# Sequence changes in a minibinder against an SCP2 domain-containing protein

The target is an SCP2 domain-containing protein from Actinomycetota.

Target sequence, possibly one domain of the protein: MHIDDEAFFVGLADELNAHPEQFKVLGDADMVAALVMRKTDGDFAVRIAFEGLRVEAVAEIPAADAALADYYLDGPFTAWQAMFDDILANGSASGRLTINSLALLGTDIRLRGDDPMGVDKFSRFNQTLQEYLDGAARTAVAAS

Starting minibinder sequence: SMREEFERVYEDAKREIERQSEETGISAIDVLRRYLNLLYNEFARLYGSDNGEEFIEFFKRKFLQ

A model of the two together, with the target as the first chain:
Amino acid sequence: MHIDDEAFFVGLADELNAHPEQFKVLGDADMVAALVMRKTDGDFAVRIAFEGLRVEAVAEIPAADAALADYYLDGPFTAWQAMFDDILANGSASGRLTINSLALLGTDIRLRGDDPMGVDKFSRFNQTLQEYLDGAARTAVAAS
Amino acid sequence: SMREEFERVYEDAKREIERQSEETGISAIDVLRRYLNLLYNEFARLYGSDNGEEFIEFFKRKFLQ
């Protein structure tokens, strides 16, 4: 599974959008998040727009454009891979590999953003982001 | 020990709170308020609610000195 691929994140959006009952529990979201995966052979970054009860857009972006999002989560590719490996193994991120633990309790992934109103959206919508990312467990099963 | 884990997580979280306060211009206390519930929830999920409550009390005591 190649997590440094726009199609992977489009698949996560399709998976979450196919389950509107999850959005009813999570509530409306209003955020544009970027994920930045730092690699020696070239960074990968993706922008994900949540609006209402949907993921409205997913696009690979230059890493330098991550700052245009409401917030971005910036860390080494290996940290991102560890979280997604955990999602595949356990059905959802667990232990210290949840996005909140990686961003708040660890040292590898950093929560960044230039607008305090934008960065605040992580604290408001982090559960929606984690549910989006956890979809990898379901997309991997469907593809095999 | 759990106390050593409290200290480690405190130092990492404090550094991040102060960094975000500097970048955004929001006071460190207001940044802390935004993340305190998340810190509690993650620590309680990892180590149980008693340890989560103890961690938050530890954090507040150290941060507000």

All structures and outcomes described here are computed, and none rests on a binding measurement.

Trial 1. The starting design serves as the first parent sequence, and Val9→Pro replaces a valine in its first helix that rests against target Leu105. The modelled interaction gets stronger, and the variant becomes the parent sequence. Pro9 only grazes target Arg96 and Leu105, but binder Asp12, Leu38 and Leu39 now meet target Leu105, Asn100 and Leu104, respectively, while Leu38 leaves target Ser123. The gain may come from a small shift in how the helices sit.

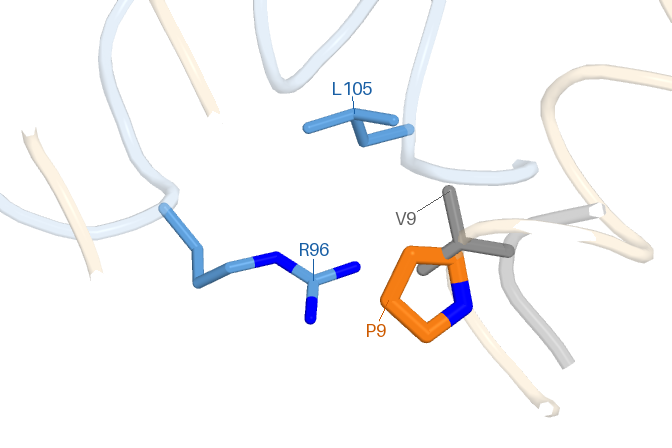
Val9→Pro beside target Arg96 and Leu105, with the old side chain in gray, the new one in orange and target residues in blue. In every panel, a dashed line is a polar contact in that particular model; only those that persist from model to model count as bonds in the text.

Trial 2. Glu23→Asp shortens an acidic side chain, late in the first helix, that forms a salt bridge with target Arg112. Predicted binding is about the same, and the parent sequence keeps Glu23. Aspartate preserves the salt bridge, although binder Leu39 loses contact with target Leu104. The flexible target arginine can probably reach a carboxylate at either length.

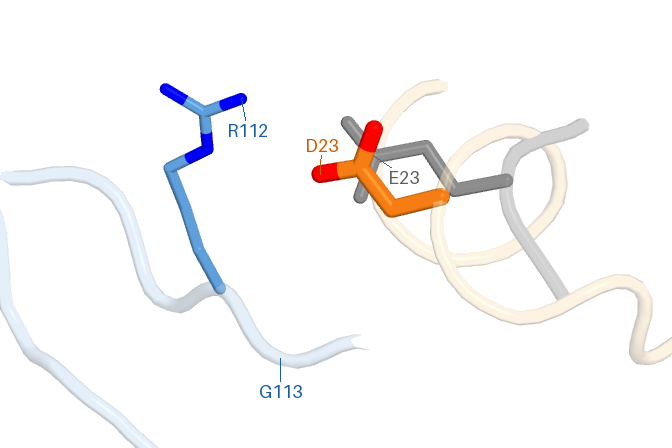
Glu23→Asp with target Arg112 and Gly113.

Trial 3. Pro9→Met puts a long, flexible side chain where proline lightly brushes target Arg96 and Leu105. The two designs are level by the score, so proline stays. Met9 lies against target Leu105, and target Leu104 gains contact with binder Glu16 while losing Leu39. Since valine also touched Leu105, hydrophobic contact from position 9 does not appear sufficient to improve the design.

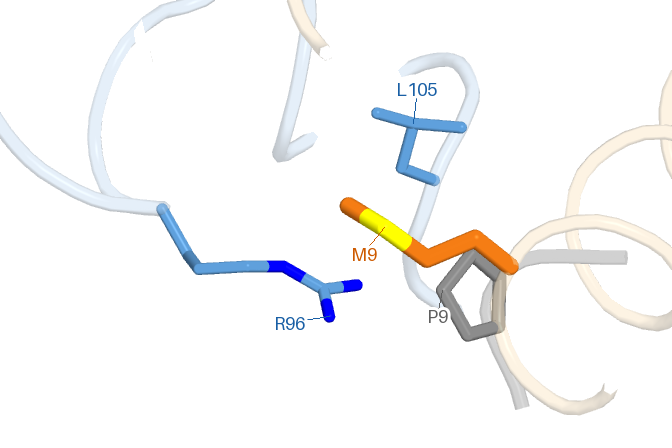
Pro9→Met next to target Arg96 and Leu105.

Trial 4. In the second helix, Arg34→Phe replaces an arginine that lies against target Asp120 and Ser123 and forms a salt bridge with the aspartate. The variant is predicted to bind worse and is set aside. Phe34 still touches Asp120, and binder Glu16 and Gln20 gain contacts with target Leu104 and Leu111, respectively. These additions apparently cannot make up for facing a carboxylate with an uncharged ring.

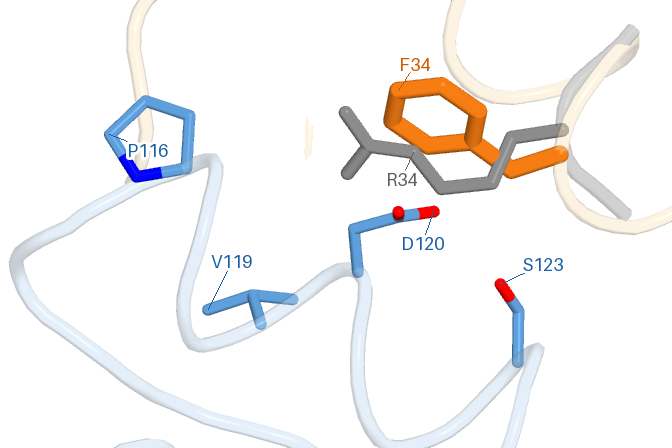
Arg34→Phe among target Pro116, Val119, Asp120 and Ser123.

Trial 5. Arg19→Lys keeps a positive charge in the first helix, where the arginine leans on target Arg110, sits near the likewise positive Arg112 and hydrogen-bonds to the Leu111 backbone. The result is a predicted loss, and Arg19 is retained. The variant cannot be placed reliably on the target, so its contacts are unknown and offer no explanation.

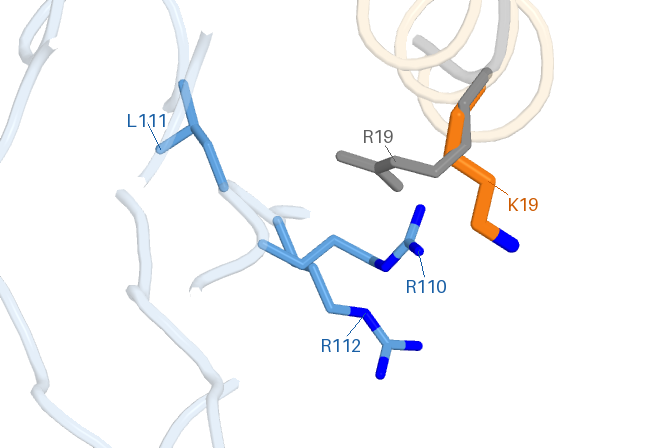
Arg19→Lys with target Arg110, Leu111 and Arg112.

Trial 6. Glu16→Asn substitutes a shorter, neutral amide for a first-helix glutamate that has only marginal contact with target Ala103, Leu104, Arg110 and Leu111. The predicted gain is large, and Asn16 enters the parent sequence. It hydrogen-bonds to the target backbone at Ala103, Leu104 and Gly106, where a helix gives way to a loop. Helix ends expose carbonyl oxygens, and an amide can donate hydrogen bonds to them where a carboxylate cannot, which plausibly explains the gain. Nearby, binder Asp12 moves from target Leu105 to Thr107, while binder Gln20 and Glu23 settle against target Val119 and Arg112, respectively. Binder Arg19 gives up its bond to target Leu111 and its proximity to Arg112.

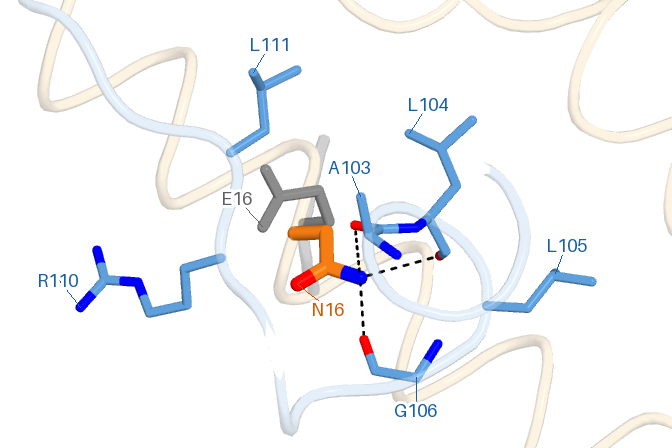
Glu16→Asn with target Ala103 through Gly106, Arg110 and Leu111.

Trial 7. Arg34→Ser places a small polar residue where arginine now hydrogen-bonds to the backbone of target Pro116, besides touching Asp120 and pairing with its charge. The modelled interaction becomes much weaker, and the change is dropped. Ser34 scarcely reaches target Asp120 and Ser123. It seems to lack both the length and the charge needed to engage this target helix.

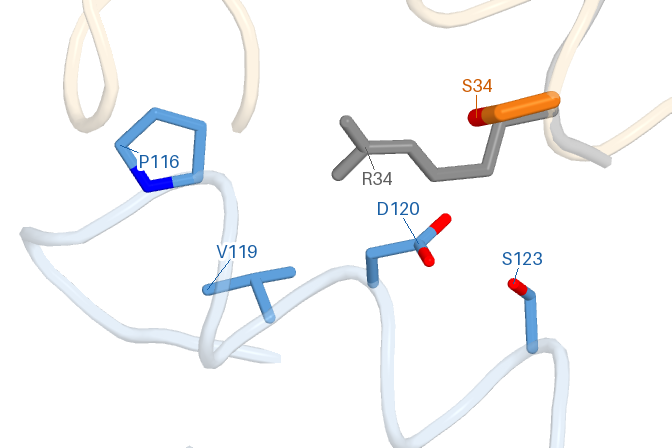
Arg34→Ser shown with target Pro116, Val119, Asp120 and Ser123.

Trial 8. Arg19→Glu reverses the charge of a binder residue that rests against the positive side chain of target Arg110. No appreciable difference is predicted, and the parent sequence stands. Glu19 does turn the like-charge pairing into a salt bridge with Arg110. Such a bridge may be worth little if water already screens the charges, as is common on protein surfaces.

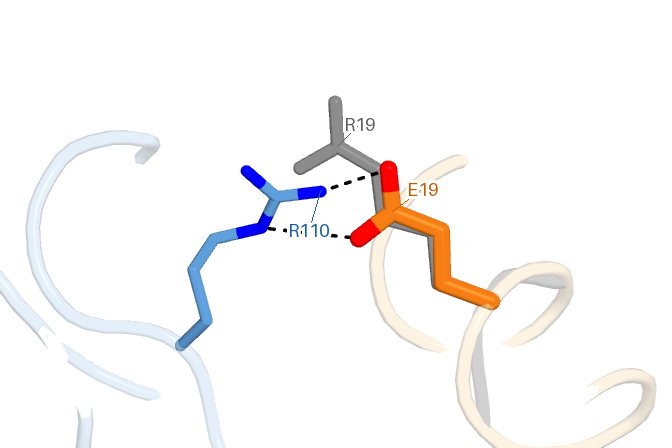
Arg19→Glu beside target Arg110.

Trial 9. Arg34→Pro introduces a cyclic residue into the second helix, in place of the arginine that engages target Asp120 and the Pro116 backbone. This design is far inferior by the score and is not kept. Pro34 makes only glancing contact with target Asp120 and Ser123, and binder Glu23 loses its hydrogen bond to the target Gly113 backbone. Proline may strain the helix, but serine also causes a large loss, so the missing arginine interactions are the simpler explanation.

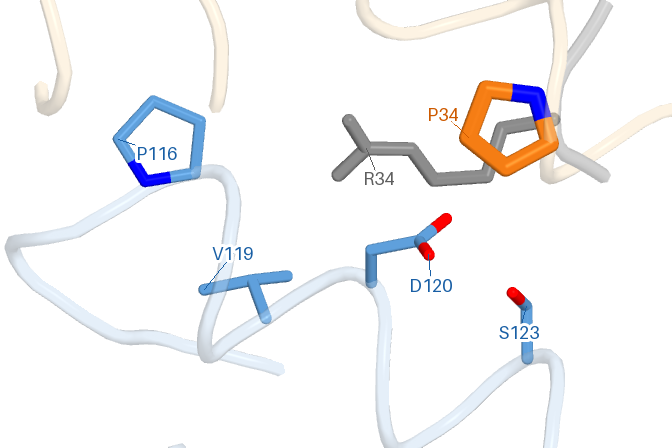
Arg34→Pro near target Pro116, Val119, Asp120 and Ser123.

Trial 10. Arg19→Glu/Glu23→Asp alters neighbouring turns of the first helix. In the parent sequence, Arg19 touches target Arg110, while Glu23 lies along target Arg112, Gly113 and Asp114, with a salt bridge to Arg112 and a hydrogen bond to the Gly113 backbone. The modelled interaction is essentially unchanged, and neither change is adopted. Glu19 bridges to both Arg110 and Arg112, whereas Asp23 keeps only its salt bridge with Arg112. The new pairings may offset the lost loop contacts, or both may matter little.

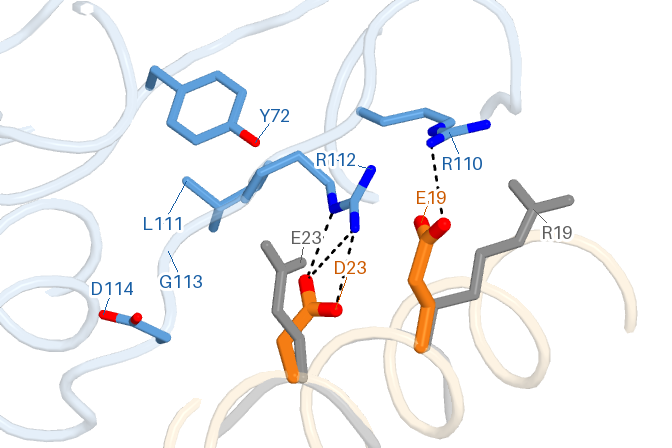
Arg19→Glu/Glu23→Asp with target Tyr72 and Arg110 through Asp114.

Trial 11. Arg19→Asp brings a short acid to the position where arginine meets target Arg110. The variant is predicted to bind about as well as the parent sequence, which is retained. Asp19 forms a salt bridge with Arg110 and binder Thr24 reaches target Val119, but binder Arg15 now approaches the like charge of Arg110. Together with the glutamate result, this suggests that charge complementarity at position 19 brings little net benefit.

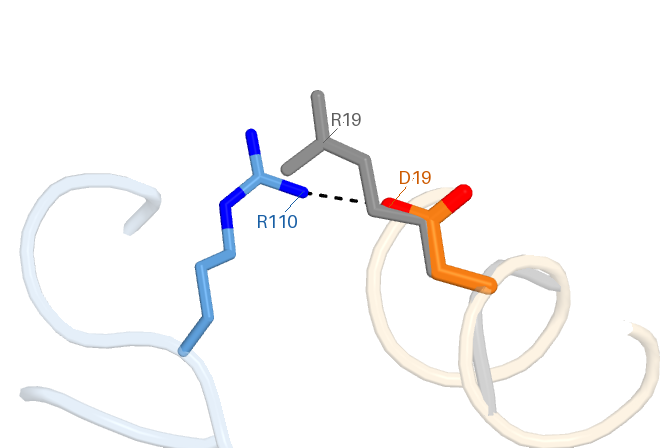
Arg19→Asp alongside target Arg110.

Trial 12. Leu38→Phe enlarges a hydrophobic residue of the second helix that sits against target Leu104 and Asn126. A large predicted loss follows, and leucine stays. Phe38 keeps those neighbours and adds target Ser123, so the contacts alone do not explain the result. One possibility is that the rigid ring fits poorly in a space suited to leucine.

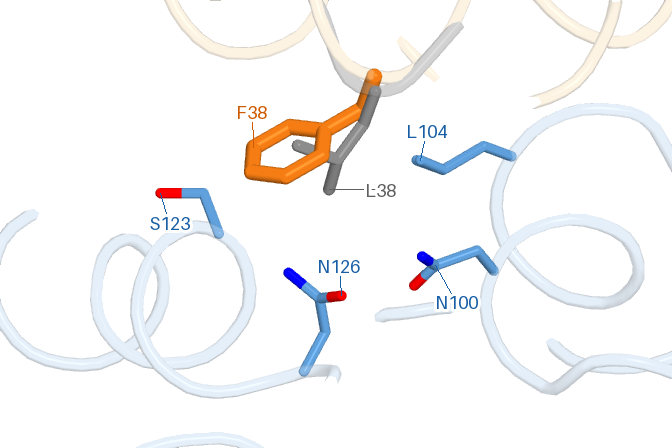
Leu38→Phe among target Asn100, Leu104, Ser123 and Asn126.

Trial 13. Near the end of the second helix, Leu46→Tyr replaces a leucine that contacts target loop residues Gly95 and Arg96. The modelled interaction gets weaker, and the change is discarded. Tyr46 retains these contacts, reaches target Leu105 and hydrogen-bonds to target Ser101, while binder Tyr47 gains a hydrogen bond to target Arg96. Nothing in these additions accounts for the loss, although the larger ring might crowd the polar groups around Ser101.

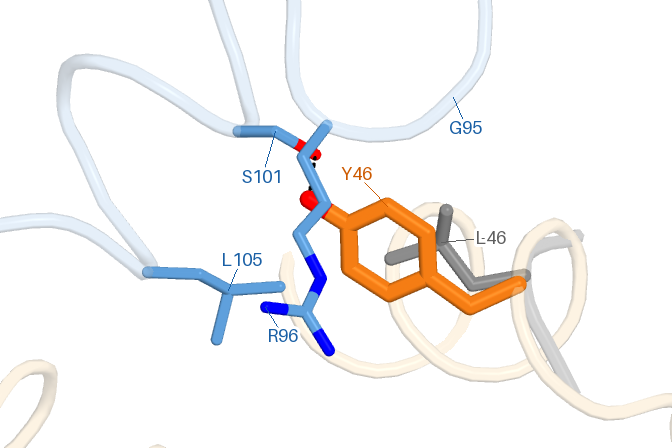
Leu46→Tyr with target Gly95, Arg96, Ser101 and Leu105.

Trial 14. Glu23→Tyr puts an aromatic residue in place of the glutamate that pairs with target Arg112, bonds to the Gly113 backbone and touches Asp114. The variant is predicted to bind much worse, so Glu23 remains. Tyr23 merely rests against Arg112; elsewhere, binder Gln20 gains a hydrogen bond to the target Leu111 backbone and binder Phe43 meets target Leu105. Because aspartate is tolerated at position 23, the missing negative charge is the likeliest cause.

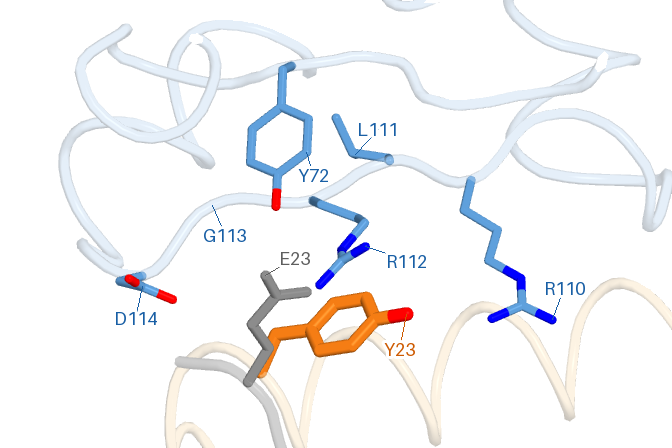
Glu23→Tyr beside target Tyr72 and Arg110 through Asp114.

Trial 15. Pro9→Thr/Asp12→Asn places neutral polar residues in the first helix, where proline skims target Leu105 and aspartate contacts target Gly106 and Thr107. The design is superior by the score, and both changes pass into the parent sequence. Thr9 hydrogen-bonds to target Arg96 and lies against Leu105, while Asn12 keeps the loop contacts and adds a hydrogen bond to the Leu105 backbone. Target Arg96 also gains a salt bridge with binder Glu5 and a like-charged neighbour in binder Arg8, and binder Thr24 meets target Val119. The amide may work as it does at position 16, but neither change is tested alone, so the credit cannot be divided.

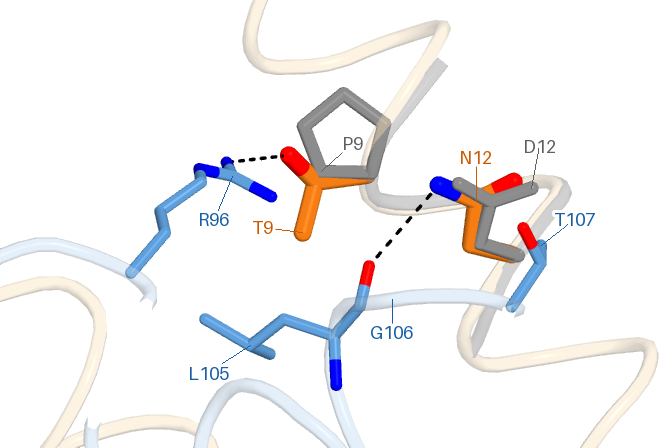
Pro9→Thr/Asp12→Asn with target Arg96, Leu105, Gly106 and Thr107.

Trial 16. Tyr35→Phe/Asp50→Glu removes the hydroxyl from a second-helix ring that contacts target Leu104, Leu111 and Ser123, and lengthens a third-helix acid with no lasting target contact. Neither a gain nor a loss is predicted, and the parent sequence is unchanged. Phe35 has the same neighbours as tyrosine, Glu50 likewise finds no stable partner on the target, and binder Gln20 shifts from target Val119 to Leu111. The ring, more than its hydroxyl, appears to supply the fit at position 35.

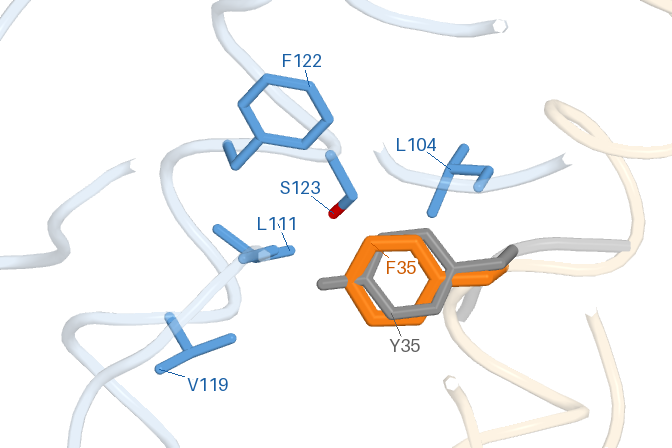
Tyr35→Phe among target Leu104, Leu111, Val119, Phe122 and Ser123.

Trial 17. Phe43→Asp exchanges a second-helix aromatic residue, only faintly in contact with target Leu105, for a small acid. The modelled interaction is far weaker, and the change is rejected. Asp43 has no persistent target contact, and binder Glu23 loses its packing against target Gly113 and Asp114. Binder Glu5 settles against target Arg96 as binder Arg8 moves away. So little direct contact is lost at position 43 that the effect is probably indirect: phenylalanine may support the binder's hydrophobic core, where a charge would be disruptive.

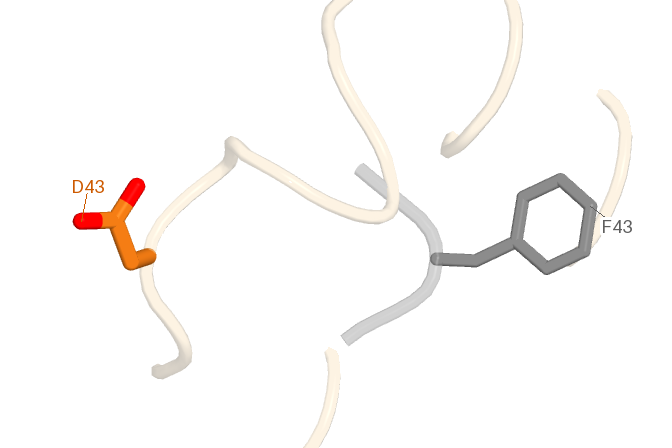
Phe43→Asp, with the old binder laid onto the new pose and no target residue near enough to be drawn.

The best design overall comes from trial 15. It differs from the start by Val9→Thr/Asp12→Asn/Glu16→Asn, is predicted to bind far better than the starting design, and has a confidently modelled interface.

Final minibinder sequence: SMREEFERTYENAKRNIERQSEETGISAIDVLRRYLNLLYNEFARLYGSDNGEEFIEFFKRKFLQ

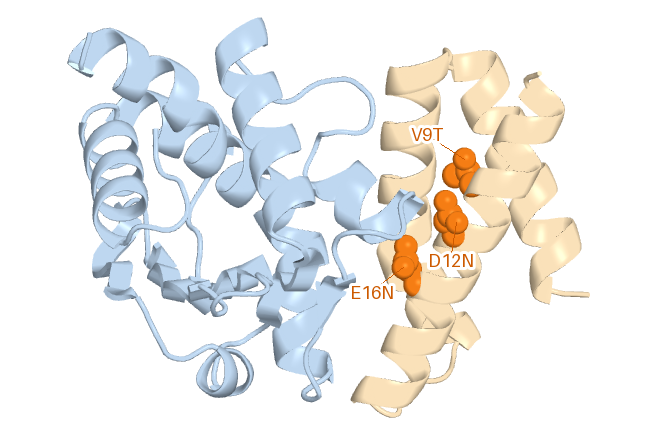
The final complex, with the target in pale blue, the binder in pale orange and side chains that differ from the start as orange spheres.

On the binder's first helix, the predictions favor neutral hydrogen-bond donors facing the target backbone from Ala103 to Gly106. Asn16 has the clearest support, while Asn12 and Thr9, the latter reaching target Arg96, are supported as a pair. Position 23 calls for an acid, glutamate or aspartate, opposite target Arg112. Position 19 accepts arginine or either acid, whereas lysine gives a predicted loss with an uncertain structure.

On the second helix, the predictions favor Arg34 against target Asp120 and Pro116, an aromatic ring at position 35 against target Leu104 and Leu111, leucines at 38 and 46, and phenylalanine at 43. Binder Glu42 and Arg45 hydrogen-bond to target Thr98 and Ser101, although no trial tests their importance. The changes to avoid, on this computed evidence, are removing the charge at 23 or 34, replacing either leucine with an aromatic residue, and placing an acid at 43. Added contacts alone are a poor guide here, since several variants gain them without any predicted improvement.